# A nanobody against the helix and strand of an addiction module antidote

The site on this addiction module antidote protein from Pseudomonadota posed a mixed chemical problem. A helix presented acidic, basic and greasy side chains close together, while a strand offered backbone groups in need of hydrogen-bond partners. A nanobody (VHH) had to accommodate both surfaces at once.

Target sequence: MSQVLEDGDNDELIRSLGHIAKAKGMAVVAKDSGLGRESLYKALSPGSQPRFETITKVINALGLKISIHT

Starting nanobody: QVQLVESGGGVVQPGRSLRLSCAASGSTFNSLSVGWYRQAPGKQRELVASIHSIDGEINYADSVKGRFTISRDNSKNTMYLQMNSLKPEDTAVYYCYALLLEEAPGGQRELSFYWGQGTQVTVSS

Predicted structure:
């Protein structure tokens, strides 16, 4: 994930990750990311500001990559 | 691949209106989120308005609520930002974006952010 994304507003990324995680199953995502279930819900809440490492764990648990096109 | 092209920016006096357009080439109907960000000189890019495709939810930054309206015309593959009651604080480069969940060859899923080139909006007397 680029430094630009770390410095910018990530609410839309977090909202989208939340939708994908719920579709896969929050318990499965918590297990695969190594996060507690409560921690996963907090990290994916709208308006949260999770640490970059937490976002990365969720992305990896979902089997996703991030790409940016300009 | 998707390309986004903004138009409609310009120089206007405070209190006036502008309508921005974002035309997409390529399909965006599978987007998770579409909308507008803006960036003023020396500031971080900030969300202005978004439409979420899963539930149709529309979100606005607090600073633009009641003044700006985002809309989408899927038949033209275009979205719009109606900006009313413009203030000098709205001066920025406005970028449209689309966030897609795509699948690469081999089954790798990607969250792909597509950004336009930006259109300048300047509000000054």
């Amino acid at each position: 994930m680029s430094q630009v994304l770390e410095d910018g507003d990530n609410d839309e990324l977090i909202r989208s990750l939340g939708h994908i995680a719920k579709a896969k199953g929050m318990a499965v995502v918590a297990k695969d990311s190594g996060l507690g279930r409560e921690s996963l819900y907090k990290a994916l809440s709208p308006g949260s500001q999770p640490r970059f490492e937490t976002i990365t764990k969720v992305i990896n648990a979902l089997g996703l990559k991030i790409s940016i096109h300009t | 691949q998707v390309q986004l092209v903004e138009s409609g920016g310009g120089v206007v006096q405070p209190g006036r209106s502008l309508r921005l357009s974002c035309a997409a080439s390529g399909s965006t109907f599978n987007s998770l989120s579409v909308g507008w960000y803006r960036q003023a000189p020396g500031k971080q890019r900030e969300l202005v308005a978004s439409i979420h495709s899963i539930d149709g939810e529309i979100n606005y930054a607090d600073s633009v609520k009641g003044r700006f309206t985002i809309s989408r015309d899927n038949s033209k593959n275009t979205m719009y930002l109606q900006m009313n009651s413009l203030k000098p604080e709205d001066t920025a480069v406005y970028y449209c974006y689309a966030l897609l969940l795509e699948e690469a060859p081999g089954g790798q899923r990607e969250l792909s952010f597509y950004w336009g080139q930006g259109t300048q909006v300047t509000v000054s007397s």

Residues are numbered sequentially along each chain, not by an antibody scheme. All structures and binding changes described here were computed predictions, with no laboratory measurement behind them.

In the starting model, the nanobody's CDR1 and CDR2 loops faced the target helix bearing E12, R15 and H19. CDR3 and the adjoining framework paired backbone to backbone with the target's K65, S67 and H69. Each mutant was built on the best design so far, the incumbent, and compared with it.

## CDR2 and the charged helix

The first swap was H to Q at position 52 in CDR2, where the histidine had hydrogen-bonded to the target's E12 and R15 and rested against R15. Predicted binding was essentially unchanged, and the starting design remained the incumbent. Glutamine kept the bond to E12 and the contact with R15, but exchanged its bond to R15 for one to the target's S16. One polar side chain apparently stood in for another.

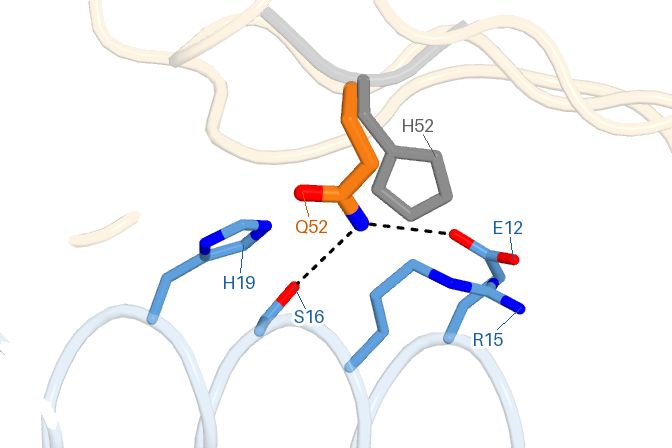
H to Q at position 52 near the target's E12, R15, S16 and H19, with the old side chain gray, the new one orange and target residues blue. In every panel, a dashed line is a polar contact in that particular model; some don't hold up in repeat predictions, and the text doesn't count them.

Nearby in CDR2, S50 lay against the target's E12 and hydrogen-bonded to it. The swap of S to R at position 50 ranked about the same and was not kept. Arginine formed salt bridges with the target's D9, D11 and E12, but also came close to the positive R15. The binder's Y37 lost its bond to the target's D9 backbone, and its L47 lost touch with E12. Repulsion and lost contacts may have cancelled the benefit of the ion pairs.

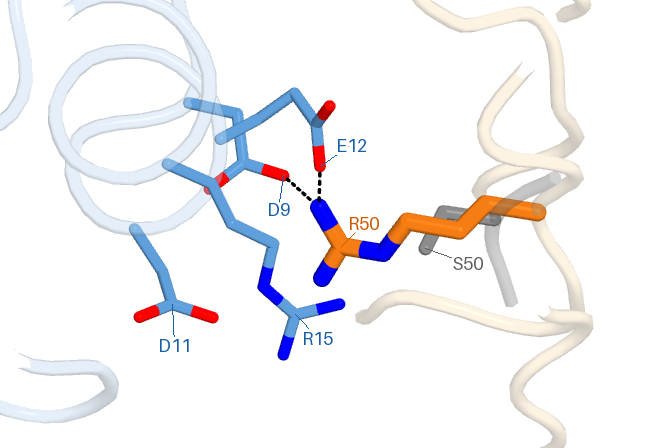
S to R at position 50, with the target's D9, D11, E12 and R15.

Another mutant replaced the same E12-bonding serine, with S to P at position 50. It came out level in the prediction and was set aside. Proline still leaned on the target's E12 without bonding to it. Small gains elsewhere, such as the binder's L32 reaching the target's S16, accompanied losses, including the bond from its H52 to the target's R15. The serine's hydrogen bond seemed dispensable.

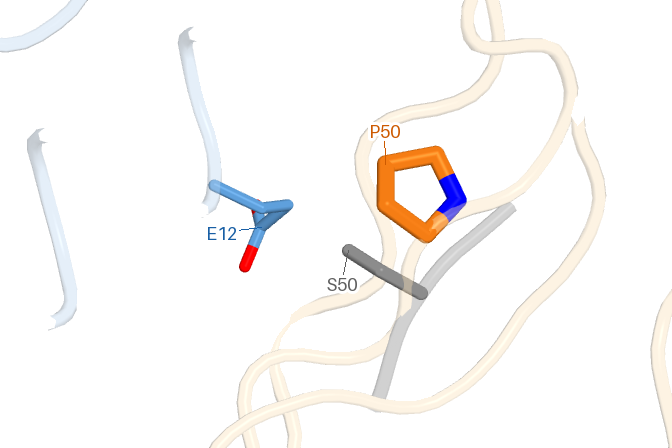
S to P at position 50, beside the target's E12.

## Side chains of CDR3

The binder's L99 only grazed the target's E12 and S16. With L to G at position 99, predicted affinity hardly moved, and the incumbent stayed. Glycine made no lasting contact. Other contacts shuffled, with the binder's H52 gaining the target's H19 and its L111 losing the target's L17. The leucine had probably contributed little.

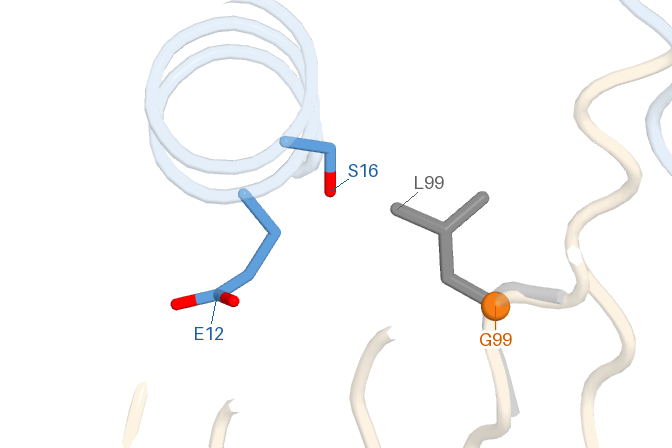
L to G at position 99, with the target's E12 and S16.

Two CDR3 swaps came together, L to K at position 101 and S to Y at position 112. The leucine had rested on the target's I20, and the serine had brushed its S67 and H69. Predicted affinity fell sharply, and the pair was dropped. The complex could not be modelled with confidence, so no new contacts could be read. A charge beside I20 or a bulky ring against the strand might have been responsible, but the two could not be separated.

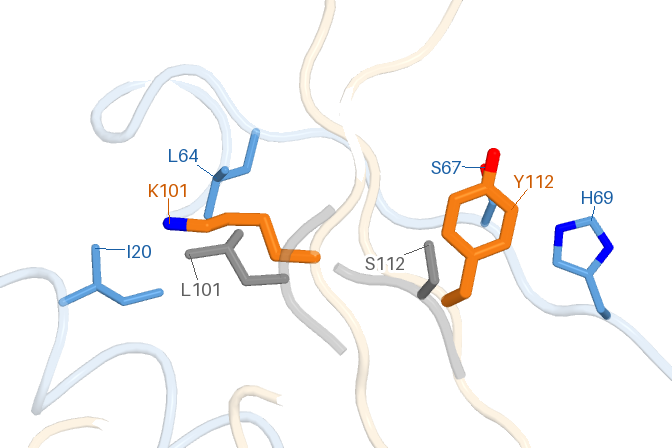
L to K at position 101 and S to Y at position 112, with the target's I20, L64, S67 and H69.

## The surroundings of the target's E12 and R15

In CDR2, the swap of N to Q at position 59 lengthened a side chain that had scarcely reached the target's R15. Predicted binding was unchanged, and the swap was not retained. Glutamine settled against R15, while the binder's Y37 lost its bond to the target's D9 backbone, plausibly an even trade.

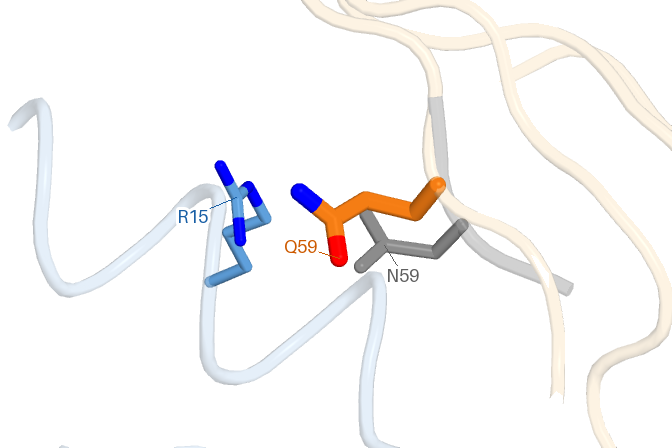
N to Q at position 59, beside the target's R15.

The swap of S to M at position 50 put a flexible, nonpolar side chain where serine had bonded to the target's E12. This mutant ranked about the same and did not displace the incumbent. Methionine made only glancing contact with E12, and the binder's Y37 and L47 lost their contacts with the target's D9 and E12, respectively. These framework contacts did not appear essential.

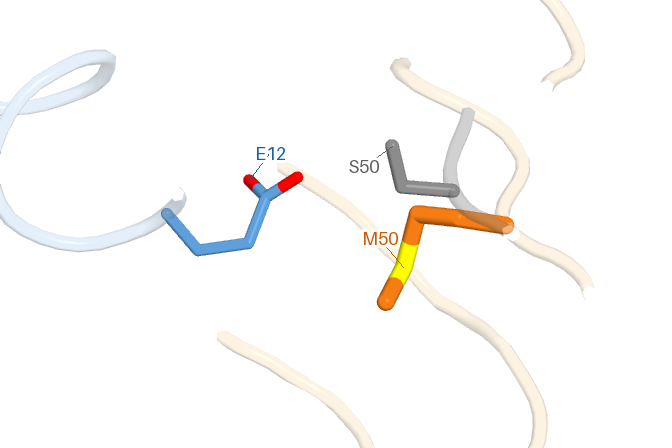
S to M at position 50, beside the target's E12.

The serine facing the target's E12 was also exchanged for an acid, S to D at position 50. This was predicted to impair binding and was discarded. No reliable arrangement of the complex emerged. Since arginine, proline and methionine had all been tolerated, the likely cause was a negative charge placed beside the E12 carboxylate.

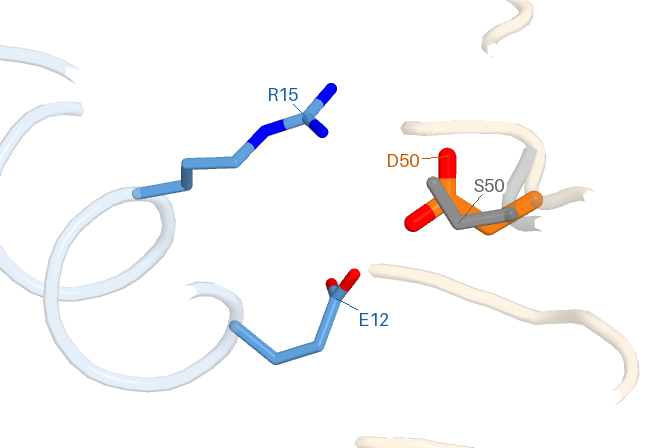
S to D at position 50, with the target's E12 and R15.

## Across strand and helix

One mutant combined Q to W at position 108 with F to N at position 113, both in CDR3. The glutamine had bonded to the backbone of the target's G63 and lain along K65. The phenylalanine had nestled among the target's L13, I66 and I68 while its backbone paired with S67 and H69. The mutant came out far behind in the prediction and was rejected. Its binding geometry was too uncertain to interpret. Replacing a ring with a small amide in a greasy patch was a plausible cost, though the tryptophan could also have been at fault.

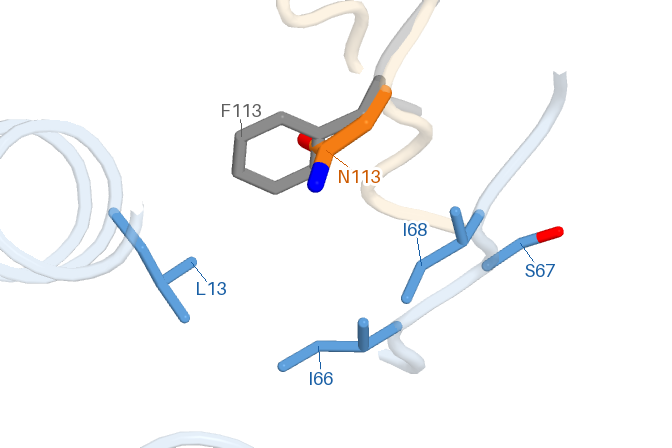
F to N at position 113, with the target's L13, I66, S67 and I68.

In CDR1, S33 hydrogen-bonded to the target's E12. After the swap of S to E at position 33, predicted binding was greatly reduced, so the incumbent stood. The model found no trustworthy placement for the nanobody. Turning a hydrogen-bond donor into a carboxylate probably set like charges against each other, as at position 50.

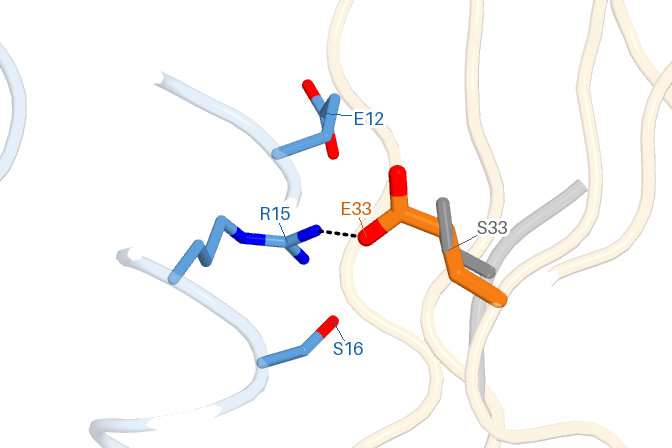
S to E at position 33, with the target's E12, R15 and S16.

Two glutamates were replaced together, E to Y at position 57 in CDR2 and E to Y at position 110 in CDR3. The former had made a salt bridge with the target's R15, and the latter had lain against K65 and bonded to S67. Predicted affinity rose, and this mutant became the incumbent. The binder's Y57 now rested on R15 and its Y110 on K65, although its F113 lost contact with the target's I68. Aromatic rings can cover the long stems of arginine and lysine and attract their charges. Shedding two acids near an acidic target may also have helped, but neither swap could be credited alone.

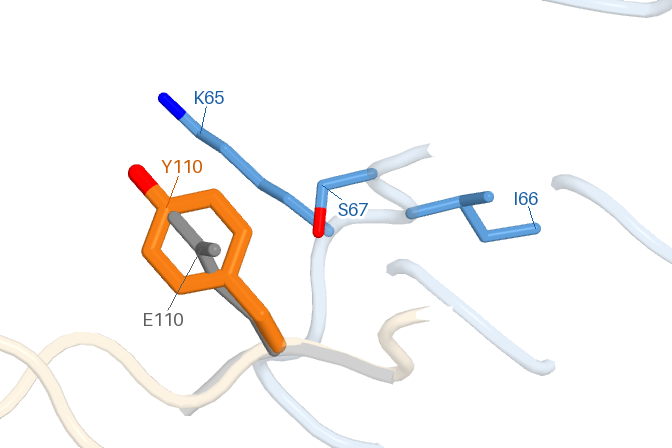
E to Y at position 110, with the target's K65, I66 and S67.

On this new incumbent, S to N at position 33 again replaced the CDR1 serine that bonded to the target's E12. The swap was predicted to improve binding and was carried forward. Asparagine preserved the bond. The binder's D55 gained a hydrogen bond and close contact with the target's H19, and its F113 regained I68, while L47 lost a backbone bond to the target's D9 and S50 fitted less closely against E12. A longer neutral donor may have let the loops settle differently, without the repulsion inferred for glutamate.

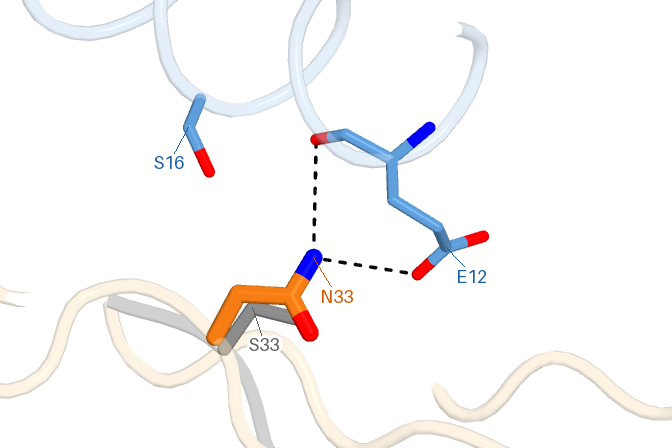
S to N at position 33, with the target's E12 and S16.

## The paired strand and its neighbors

The swap of Y to V at position 110 removed the CDR3 ring lying on the target's K65. The mutant ranked worse, and tyrosine stayed. Valine touched both K65 and S67, but the binder's L111 lost the target's L64 and its S112 lost a bond to S67. The short, branched side chain may have covered the lysine less well and disturbed its neighbors.

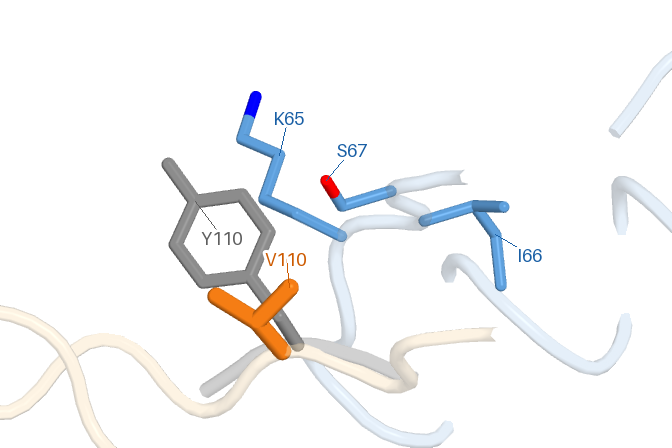
Y to V at position 110, with the target's K65, I66 and S67.

In the incumbent, the binder's S112 hydrogen-bonded to the target's S67. With S to V at position 112, predicted affinity fell, and the serine was retained. Valine sat against the target's S67 and H69 but could not form that bond. This spot seemed to suit a small polar group, which also fitted the earlier double mutant bearing tyrosine here.

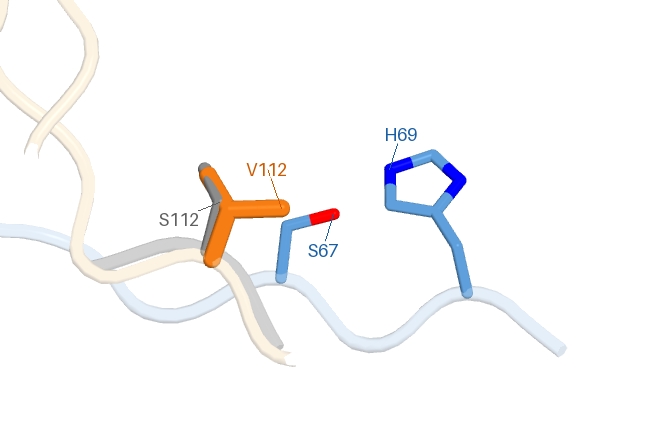
S to V at position 112, with the target's S67 and H69.

The CDR1 residue L32 rested against the target's S16. The swap of L to M at position 32 came out behind in the prediction and was not adopted. Methionine held no steady contact. The binder's N33 switched its bond from the target's E12 to S16, and its H52 and L47 lost interactions with E12, although its Y97 gained one. Leucine may have helped hold the neighboring donors in place.

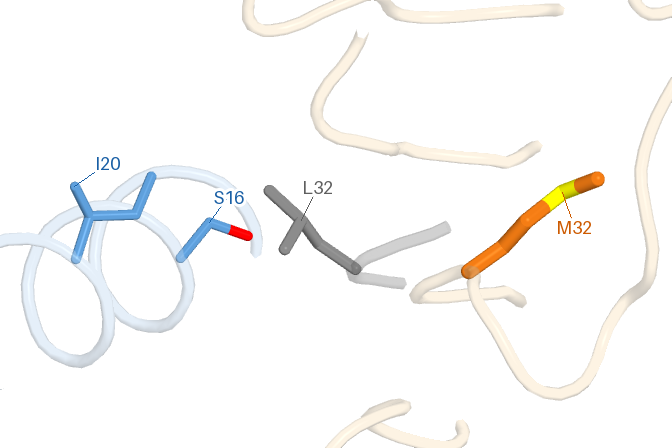
L to M at position 32, with the target's S16 and I20.

The swap of F to Y at position 113 added a hydroxyl to the CDR3 ring that touched the target's L13, I66 and I68. Predicted binding was improved, making this mutant the incumbent. Tyrosine kept the contacts with I66 and I68 and the backbone pairing with S67 and H69, but no longer touched L13. No new hydrogen bond appeared, so the contacts did not explain the gain.

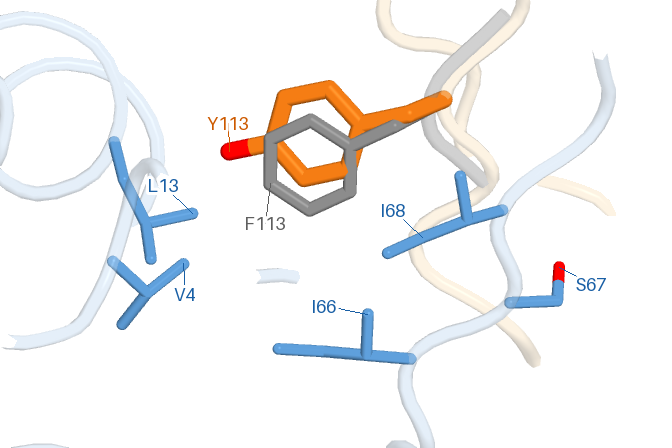
F to Y at position 113, with the target's V4, L13, I66, S67 and I68.

## What the target wanted

The best design overall carried S to N at position 33, E to Y at positions 57 and 110, and F to Y at position 113. Its predicted binding was far better than that of the start, and its interface was modelled with confidence.

Final nanobody: QVQLVESGGGVVQPGRSLRLSCAASGSTFNSLNVGWYRQAPGKQRELVASIHSIDGYINYADSVKGRFTISRDNSKNTMYLQMNSLKPEDTAVYYCYALLLEEAPGGQRYLSYYWGQGTQVTVSS

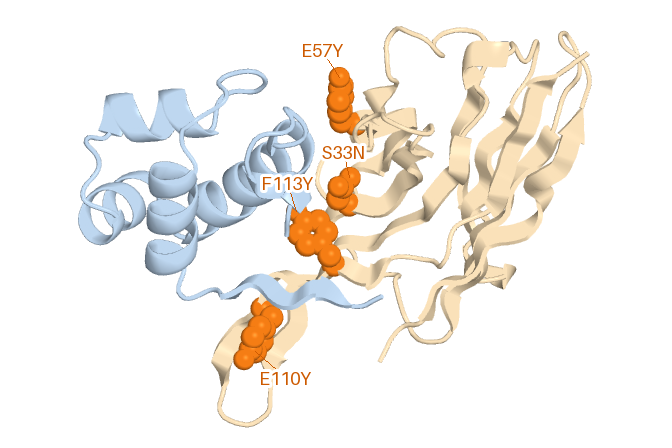
The whole final complex, with the target pale blue, the binder pale orange and the side chains that differ from the start as orange spheres.

At the helix, the predictions favored neutral hydrogen-bond donors around the target's E12, supplied by the binder's N33, S50, H52, N59 and Y97. Asparagine was preferred at position 33, and leucine over methionine at position 32. Positions 50, 52, 59 and 99 tolerated change, but added contacts there, even salt bridges, brought no predicted gain.

Along the strand, the favored designs kept the backbone pairing of binder residues 109, 111, 113 and 115 with the target's K65, S67 and H69. The predictions preferred serine at position 112, bonded to S67, and an aromatic ring, best of all tyrosine, at position 113 against I66 and I68. Tyrosines at positions 57 and 110 were favored as a pair, lying on the target's R15 and K65.

The predictions disfavored acids facing the target's E12 from positions 33 and 50, and valine at positions 110 and 112. They also argued strongly against lysine at 101 combined with tyrosine at 112, and tryptophan at 108 combined with asparagine at 113.